# Substitutions in a nanobody against a CBS domain protein

The target is a CBS domain protein from Rhodospirillales.

Target sequence: MRVAEIMTRDVHFLSPDASVQQAARLMAELDVGALPVGEAADLRGILTDRDVLIRVVAQGRDPATTPVAAVMSSDVLTCTGEEPVEAVLLRMESRQVRRVPVLEEGRVVGMLGARAILAVAGKAAADDGGPGGRGPLR

Starting nanobody, numbered sequentially along the chain: QVQLVESGGGLVQAGGSLRLSCAASRSILSDSVVGWYRQAPGKQRELVADILPSGKANYADSVKGRFTIARDNAKNTAYLQMNSLKPEDTAVYYCNAINIRSGRGGLWGQGTQVTVSS

Backbone model:
């Protein structure tokens, strides 16, 4: 399964100058734990709900006055639509990220996230659930 | 190009009211998170109100009960009704819009000055 087959194509961006408060409200409305920052043709970073917890709340900063750019991660793990989903999920696990922007020619065209995790988990369960012999139930 | 233009600022006495407008040059606000921010001299820019595409609004504690955000999608305009104004509300007010259906980041206006005299 390729990333392009399972990725979310409806990508929403945060402005780097928006407050963390507004970013958190958008995460809640969209029911997502991470949002890319910038524009499709100019990916500037990513902000996660964990970033908000650790870099804003834990530090006693005011979400209404803290801009997204001040607390976002600028080193963003990305992938392409042609990559196998399982290979990207291994990189996501290694980097401890749950959502990854999908790029095509420097442009964000999708997001890979929880849907991909469920798809791979469902495939692994099906592959492991073969008919195989069980002792007394033969 | 989409542009945002704020208007409605000015000088008002404490206890007075103003209504700020944020006009968009294209029909984009119905699918946008619209926010009003303010910045007083020497202070950080502060989100004071926003409204989601769903129509859900949120307010900073300092303005709750006094300010109301609204959107008129037919006029491509968002409003901030400011009542019971205090000298502490003196600032430049900016609107922004983050369109949730496009790949573009947020748009910002140039700001409008609000001055509340005691």
């Amino acid at each position: 399964m390729r990333v392009a087959e399972i990725m979310t194509r409806d990508v929403h961006f945060l402005s780097p100058d928006a407050s963390v408060q507004q970013a958190a409200r958008l995460m809640a409305e969209l029911d997502v734990g991470a949002l890319p920052v910038g524009e499709a043709a100019d990916l500037r970073g990513i902000l996660t709900d964990r970033d908000v917890l650790i870099r804003v709340v834990a530090q006693g900063r005011d979400p209404a006055t803290t801009p997204v750019a001040a607390v976002m991660s600028s080193d963003v793990l990305t992938c392409t639509g042609e990559e196998p989903v399982e290979a990207v999920l291994l990189r996501m696990e290694s980097r401890q990220v749950r959502r990854v922007p999908v790029l095509e020619e420097g442009r964000v065209v999708g997001m890979l996230g929880a849907r991909a995790i469920l798809a791979v988990a469902g495939k692994a369960a099906a592959d492991d659930g073969g008919p195989g012999g069980r002792g007394p139930l033969r | 190009q989409v542009q945002l233009v704020e208007s409605g600022g000015g000088l008002v006495q404490a206890g007075g009211s103003l209504r700020l407008s944020c006009a968009a040059s294209r029909s984009i606000l119905s699918d946008s998170v619209v926010g009003w921010y303010r910045q007083a001299p020497g202070k950080q820019r502060e989100l004071v109100a926003d409204i989601l595409p769903s129509g859900k609004a949120n307010y900073a504690d300092s303005v709750k009960g006094r300010f109301t955000i609204a959107r008129d999608n037919a006029k491509n305009t968002a409003y901030l009704q400011m009542n019971s104004l205090k000298p502490e509300d003196t600032a430049v007010y900016y609107c922004n819009a983050i369109n949730i259906r496009s790949g573009r980041g947020g748009l910002w206006g140039q700001g409008t000055q609000v001055t509340v005299s005691s």

All structures and binding effects described here are computed, not measured.

Mutant 1. The starting nanobody is the first template, and its CDR2 substitution is aspartate 50 to glutamate. Asp50 lies against the target's Arg25 and forms a salt bridge with it. The mutant scores far below the template and is set aside. No reliable binding geometry emerges. Since the charge is conserved, the extra methylene probably puts the carboxylate out of position.

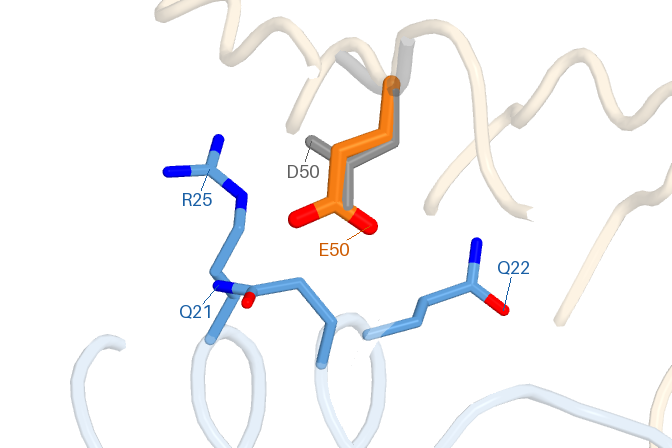
Aspartate 50 to glutamate, overlaid on the template's pose, with the old side chain gray, the new one orange, and the target's Gln21, Gln22 and Arg25 blue. In every panel, a dashed line is a polar contact in that particular model; the description keeps to bonds found in a majority of the models.

Mutant 2. Alanine 57 to methionine in CDR2 is paired with asparagine 96 to glutamine in CDR3. Ala57 grazes the target's Arg25, and Asn96 hydrogen-bonds to its Gln22. The mutant scores about level with the template, which is retained. Both new residues repeat the old contacts, which may explain the tie. Elsewhere, binder Val33 gains contact with target Leu26, while binder Glu46 leaves target Thr65.

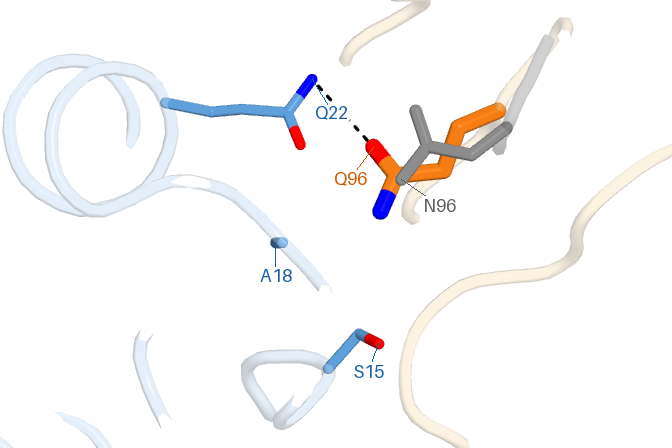
Asparagine 96 to glutamine, with the target's Ser15, Ala18 and Gln22.

Mutant 3. CDR3 receives arginine 101 to lysine and glycine 106 to lysine. The old residues only brush the target, at His12 and Ser15 respectively. This is a poorer predicted binder, and it is dropped. Lys101 skims target residues Asp10 to Phe13, and Lys106 finds no lasting partner. The binder's Ile98 and Ile100 gain packing, but its Val33 parts from target Gln22 and its Tyr37 from target Ser19. The losses may outweigh the gains, though neither substitution can be blamed individually.

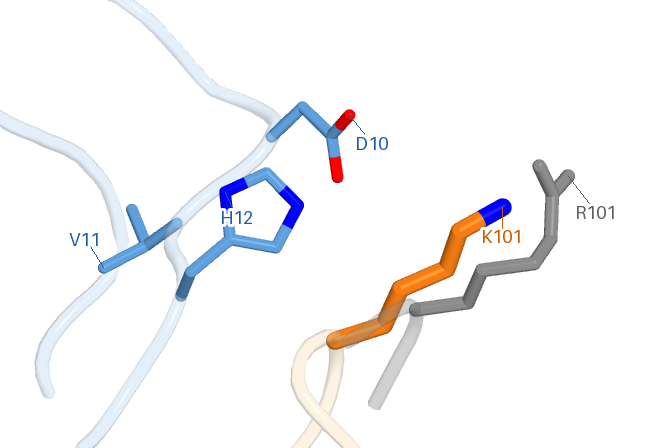
Arginine 101 to lysine, with the target's Asp10, Val11 and His12.

Mutant 4. The substitution is glycine 105 to tryptophan, at a CDR3 position whose backbone hydrogen-bonds to that of target Gly38. It is predicted to weaken binding greatly and is not kept. The nanobody cannot be placed with confidence. Such a close approach of two main chains probably leaves little room for an indole ring.

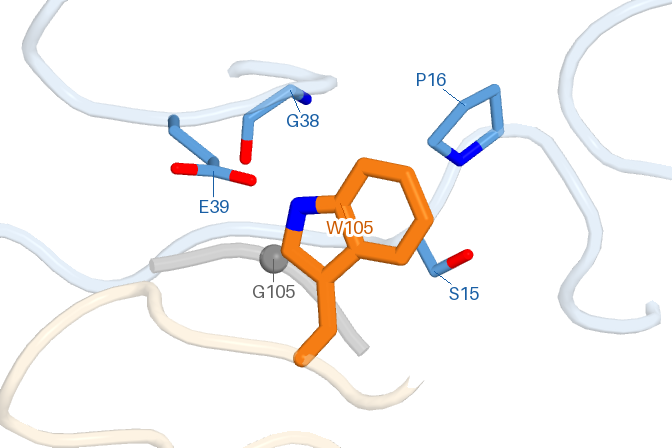
Glycine 105 to tryptophan, with the target's Ser15, Pro16, Gly38 and Glu39.

Mutant 5. Aspartate 50 to serine accompanies glycine 106 to tyrosine. Asp50 pairs with the target's Arg25, whereas Gly106 scarcely reaches its Ser15. By the score the mutant is far inferior, so the template stands. No dependable complex is modelled. The lost charge, the added bulk in CDR3, or both could be responsible.

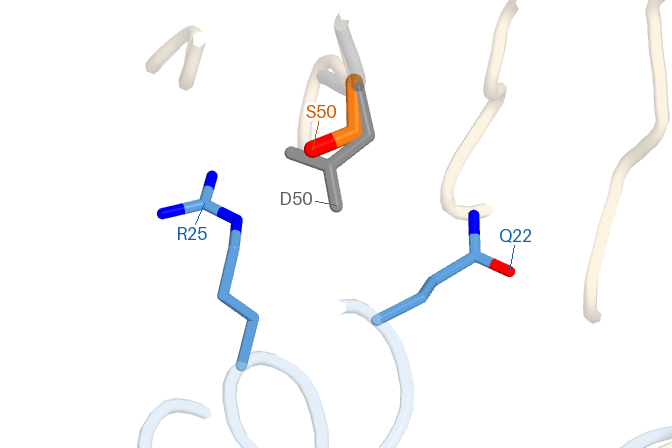
Aspartate 50 to serine, overlaid on the template's pose, with the target's Gln22 and Arg25.

Mutant 6. Alanine 57 to glutamate in CDR2 is combined with arginine 104 to lysine in CDR3. On the target, Ala57 lightly touches Arg25, and Arg104 brushes Phe13, Gly38 and Glu39. The mutant is a better predicted binder and becomes the template. Glu57 still only grazes Arg25, and Lys104 only Glu39, so the contacts do not explain the gain. An acid near Arg25 might offer some electrostatic attraction, but the effects of the two substitutions cannot be separated.

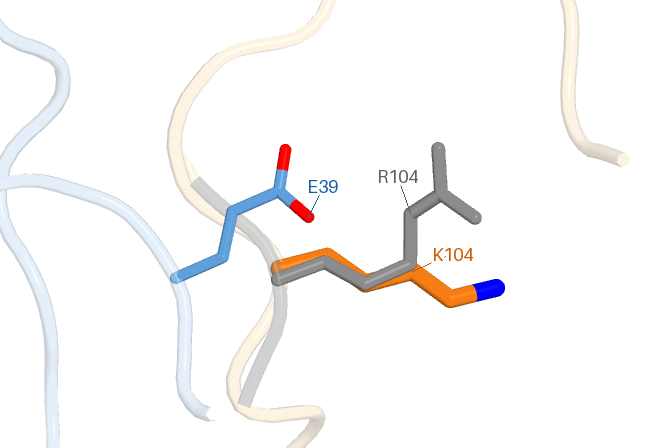
Arginine 104 to lysine, with the target's Glu39.

Mutant 7. CDR3 is changed by glycine 105 to leucine. In this template Gly105 makes only glancing contact with the target's Ser15, Gly38 and Glu39. The mutant scores below the template and is discarded. Leu105 does settle against target Pro16, evidently without net benefit. As tryptophan also fares poorly here, the loop may depend on the small size or backbone freedom of glycine.

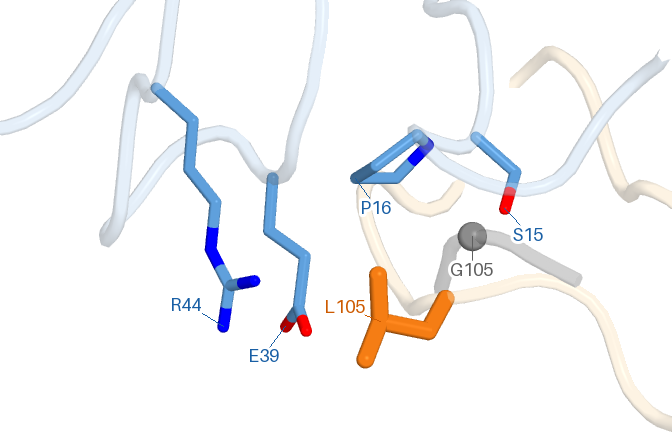
Glycine 105 to leucine, with the old binder overlaid on the new pose beside the target's Ser15, Pro16, Glu39 and Arg44.

Mutant 8. Aspartate 50 to serine is now made alone, with Asp50 still salt-bridged to target Arg25 in the template. Predicted binding is much weaker, and aspartate stays. There is no trustworthy bound arrangement, so serine is damaging even without a tyrosine at 106. Together with the glutamate result, this suggests that the site needs both the charge and the length of aspartate.

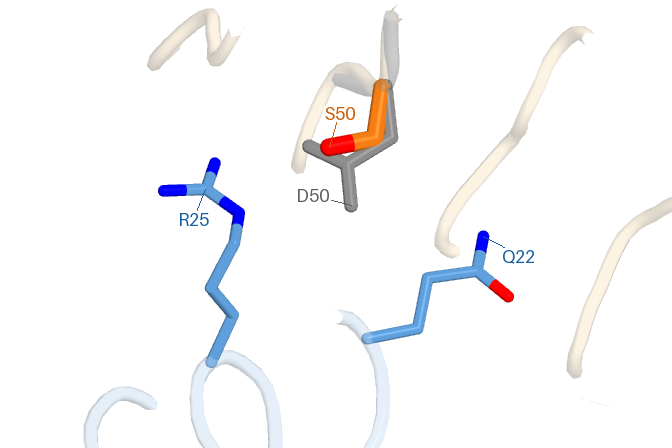
Aspartate 50 to serine as a single substitution, overlaid on the template's pose beside the target's Gln22 and Arg25.

Mutant 9. Glutamate 57 to asparagine and asparagine 58 to aspartate move a negative charge one step along CDR2. Glu57 is at the fringe of the target's Arg25, while Asn58 rests against it. The result is a far poorer predicted binder, which is not carried forward. With no reliable structure the cause is uncertain, but an acid placed near Arg25 is evidently no guarantee of a good fit.

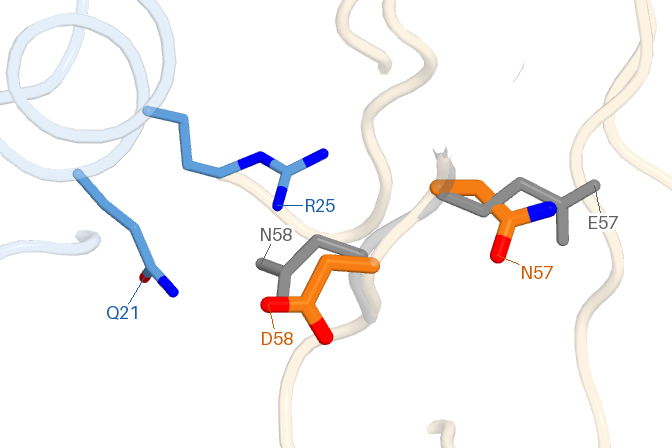
Glutamate 57 to asparagine and asparagine 58 to aspartate, overlaid on the template's pose, with the target's Gln21 and Arg25.

Mutant 10. Glycine 106 to leucine adds a side chain where CDR3 just brushes target Ser15. The mutant scores far below the template, and glycine is retained. Leu106 packs against Ser15, but binder Gly103 loses its backbone hydrogen bond to target Ala40, and binder Glu46 loses contact with target Thr65. Accommodating the leucine probably displaces the neighbouring stretch of the loop.

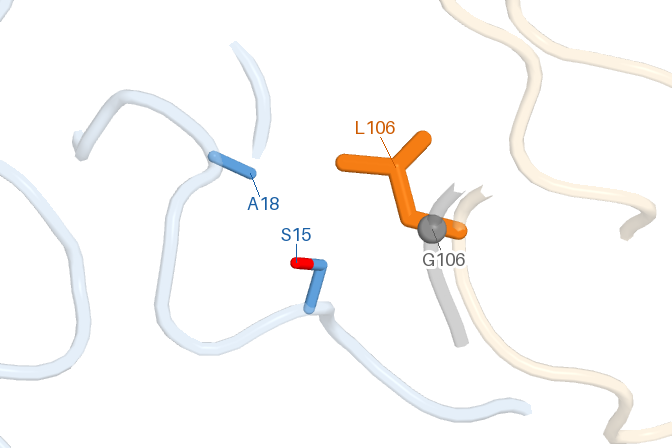
Glycine 106 to leucine, with the target's Ser15 and Ala18.

Mutant 11. Serine 102 to threonine alters a CDR3 residue that has no persistent contact with the target. The mutant is superior by the score and becomes the template. Thr102 forms a main-chain hydrogen bond with target Ala40, and binder Lys104 gains a salt bridge to target Glu39. Binder Ile100 trades its backbone hydrogen bond to target His12 for one to the backbone of Phe13, while framework Tyr37 and Glu46 lose some packing. The β-branched threonine may restrict the loop to a shape that presents its backbone well to the target.

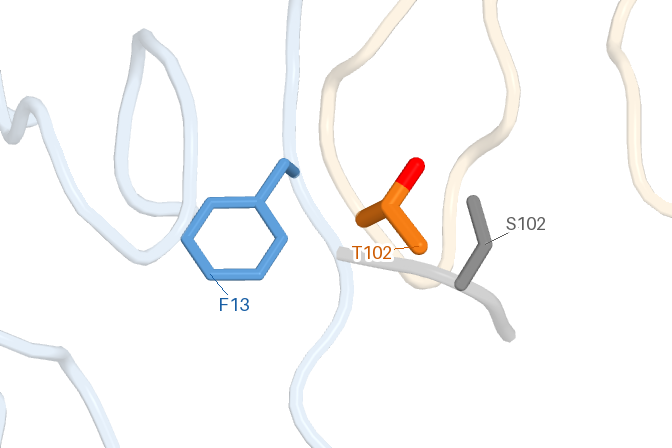
Serine 102 to threonine, with the target's Phe13.

Mutant 12. In CDR1, valine 33 to tyrosine enlarges a residue that sits against the target's Gln22 and Leu26. The substitution is predicted to weaken binding greatly and is dropped. Tyr33 keeps the contact with Gln22 but not with Leu26. These residues lie about one helical turn apart, and compact valine seems to fit between them better than a long aromatic group.

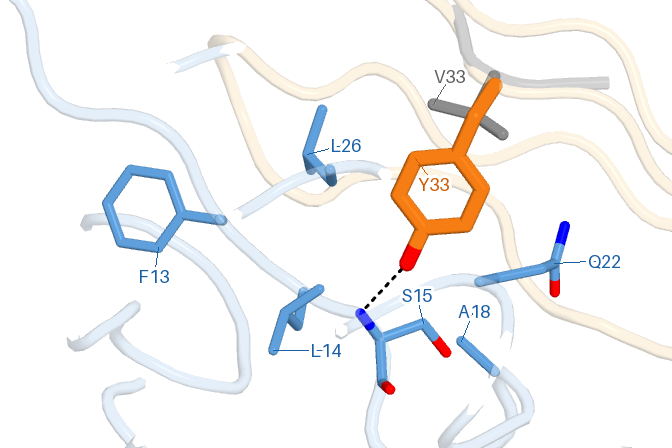
Valine 33 to tyrosine, with target residues including Ala18, Gln22 and Leu26.

Mutant 13. Leucine 52 to glutamine changes a CDR2 residue that lies across Arg25, Leu26 and Glu29 of the target helix. The mutant is far inferior by the score, and the template is unchanged. No convincing placement is found. Leucine probably covers Leu26 and the aliphatic stems of the two charged residues, a surface less suited to a polar amide.

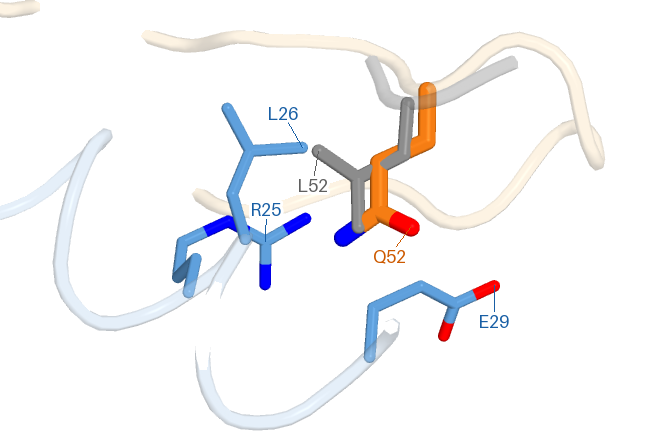
Leucine 52 to glutamine, overlaid on the template's pose, with the target's Arg25, Leu26 and Glu29.

Mutant 14. The substitution is arginine 101 to methionine in CDR3. In the present template Arg101 forms a salt bridge with target Asp10. The mutant is a much poorer predicted binder and is set aside. Its mode of binding is uncertain. Methionine is long but uncharged, so loss of the ion pair is the likely cause.

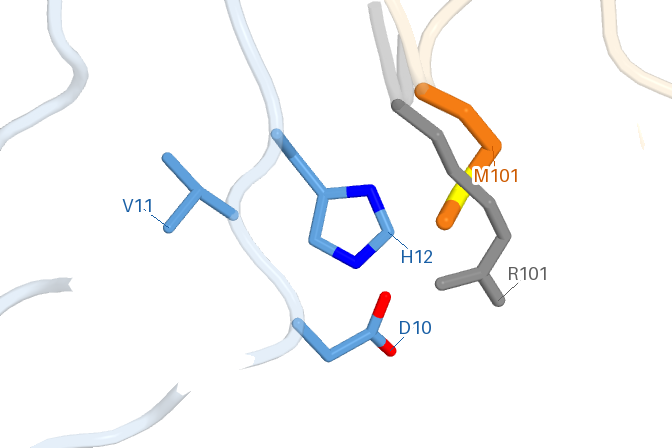
Arginine 101 to methionine, with the target's Asp10, Val11 and His12.

Mutant 15. Valine 33 to isoleucine is joined by glycine 106 to lysine. On the target, Val33 contacts Gln22 and Leu26, and Gly106 skims Ser15 and Asp17. The pair scores far below the template and is not kept. Ile33 holds only Gln22, and Lys106 has no stable partner. The binder also loses the hydrogen bond from Thr102 to target Ala40 and the salt bridge from Lys104 to target Glu39. The losses resemble those of mutants 10 and 12, so either substitution may contribute.

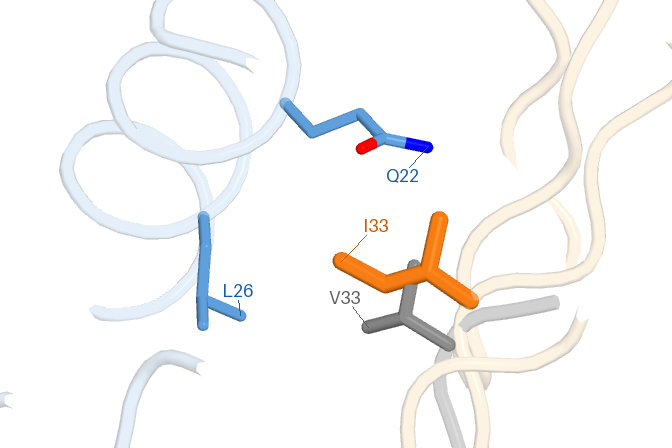
Valine 33 to isoleucine, with the target's Gln22 and Leu26.

Mutant 16. Isoleucine 98 to phenylalanine enlarges a CDR3 residue that rests on target Ser15. It is predicted to strengthen binding greatly, and the mutant becomes the template. Phe98 spreads over the target's Leu14, Ser15 and Ala18. Binder Asp50 packs less closely against target Arg25 but keeps the salt bridge. The flat ring probably buries a partly nonpolar patch that isoleucine cannot span.

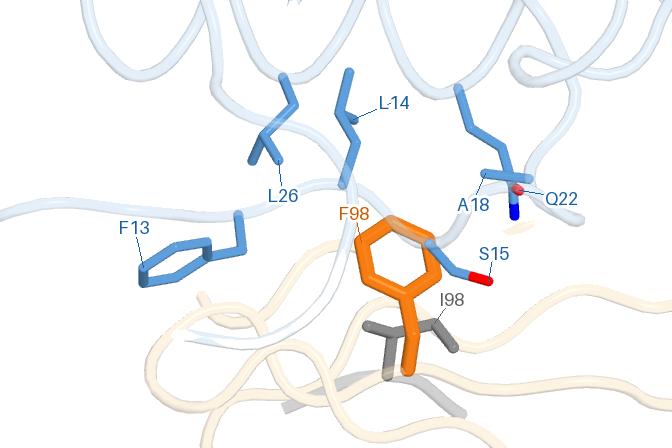
Isoleucine 98 to phenylalanine, with target residues including Leu14, Ser15 and Ala18.

Mutant 17. Phenylalanine 98 to glutamine comes with arginine 101 to lysine. Phe98 covers the target's Leu14, Ser15 and Ala18, and Arg101 pairs with its Asp10. The mutant is far inferior by the score and is discarded. Gln98 reaches Ser15 and Ala18 but not Leu14, whereas Lys101 preserves the salt bridge and adds packing and a hydrogen bond with target His12. CDR2 gains some contacts, but framework Gln44 and Leu47 lose packing. Removal of the ring is a plausible cause, although lysine 101, also present in mutant 3, cannot be cleared.

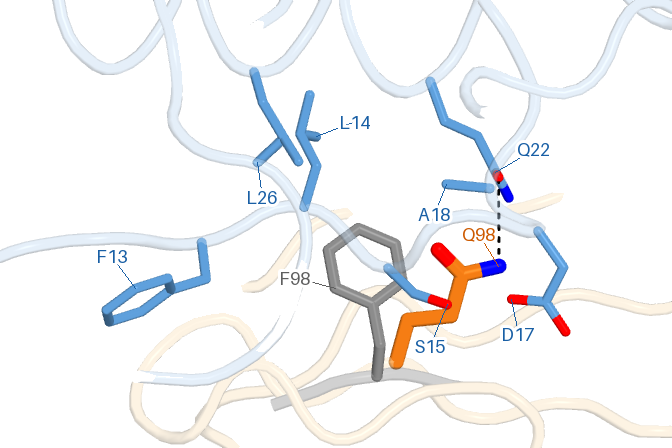
Phenylalanine 98 to glutamine, with target residues including Leu14, Ser15 and Ala18.

Mutant 18. Leucine 52 to proline replaces a CDR2 side chain that now lies against the target's Arg25 and Glu29. The mutant scores far below the template, so leucine remains. Pro52 keeps only the Glu29 contact, and the nanobody shifts on the target. CDR3 makes new contacts, but binder Val33 leaves target Gln22 and Leu26, and binder Tyr37 loses its hydrogen bond to Gln22. Like glutamine, proline probably lacks the nonpolar reach of leucine, and it may also distort the backbone.

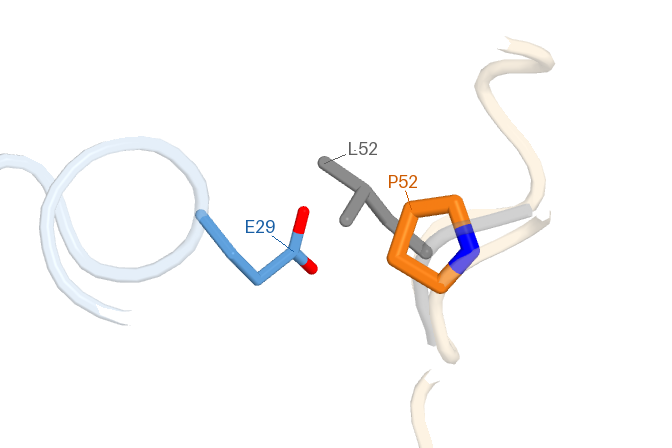
Leucine 52 to proline, with the old binder overlaid on the new pose beside the target's Glu29.

The best design overall is mutant 16, a far better predicted binder than the starting nanobody, with a confidently modelled interface. It carries alanine 57 to glutamate, isoleucine 98 to phenylalanine, serine 102 to threonine and arginine 104 to lysine.

Final sequence: QVQLVESGGGLVQAGGSLRLSCAASRSILSDSVVGWYRQAPGKQRELVADILPSGKENYADSVKGRFTIARDNAKNTAYLQMNSLKPEDTAVYYCNAFNIRTGKGGLWGQGTQVTVSS

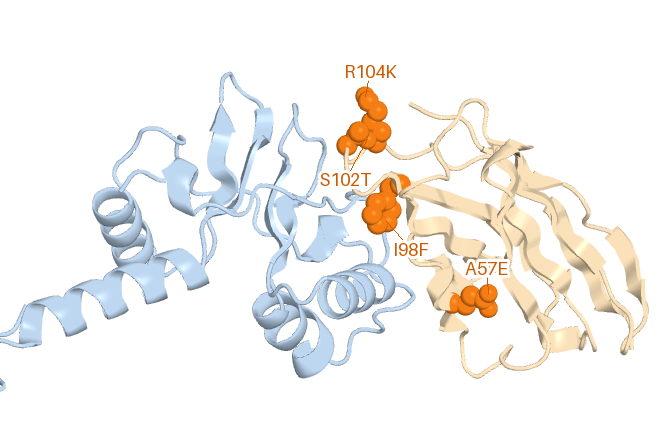
The whole final complex, with the target pale blue, the binder pale orange, and the side chains that differ from the start as orange spheres.

The predictions favor a binder that holds both the target helix from Gln21 to Glu29 and the loops beside it. Against the helix they favor a short acid at binder position 50 for Arg25, a compact valine at 33 for Gln22 and Leu26, and a nonpolar leucine at 52 across Arg25 and Glu29. The binder's Lys56, Glu57 and Asn58 also gather around Arg25, and its Ser54 hydrogen-bonds to Glu29. Framework Tyr37, Gln44 and Leu47 extend the modelled interface, though their importance is untested.

Against the loops, the predictions favor an aromatic ring at binder position 98, over target Leu14, Ser15 and Ala18. They favor threonine at 102, with CDR3 bonding through its backbone to target Phe13 and Ala40, and basic residues at 101 and 104 opposite target Asp10 and Glu39. They disfavor lengthening or neutralizing the binder's Asp50, enlarging Val33, making Leu52 polar or cyclic, removing the charge of Arg101, and placing bulky side chains at Gly105 or Gly106, even when these make a new contact.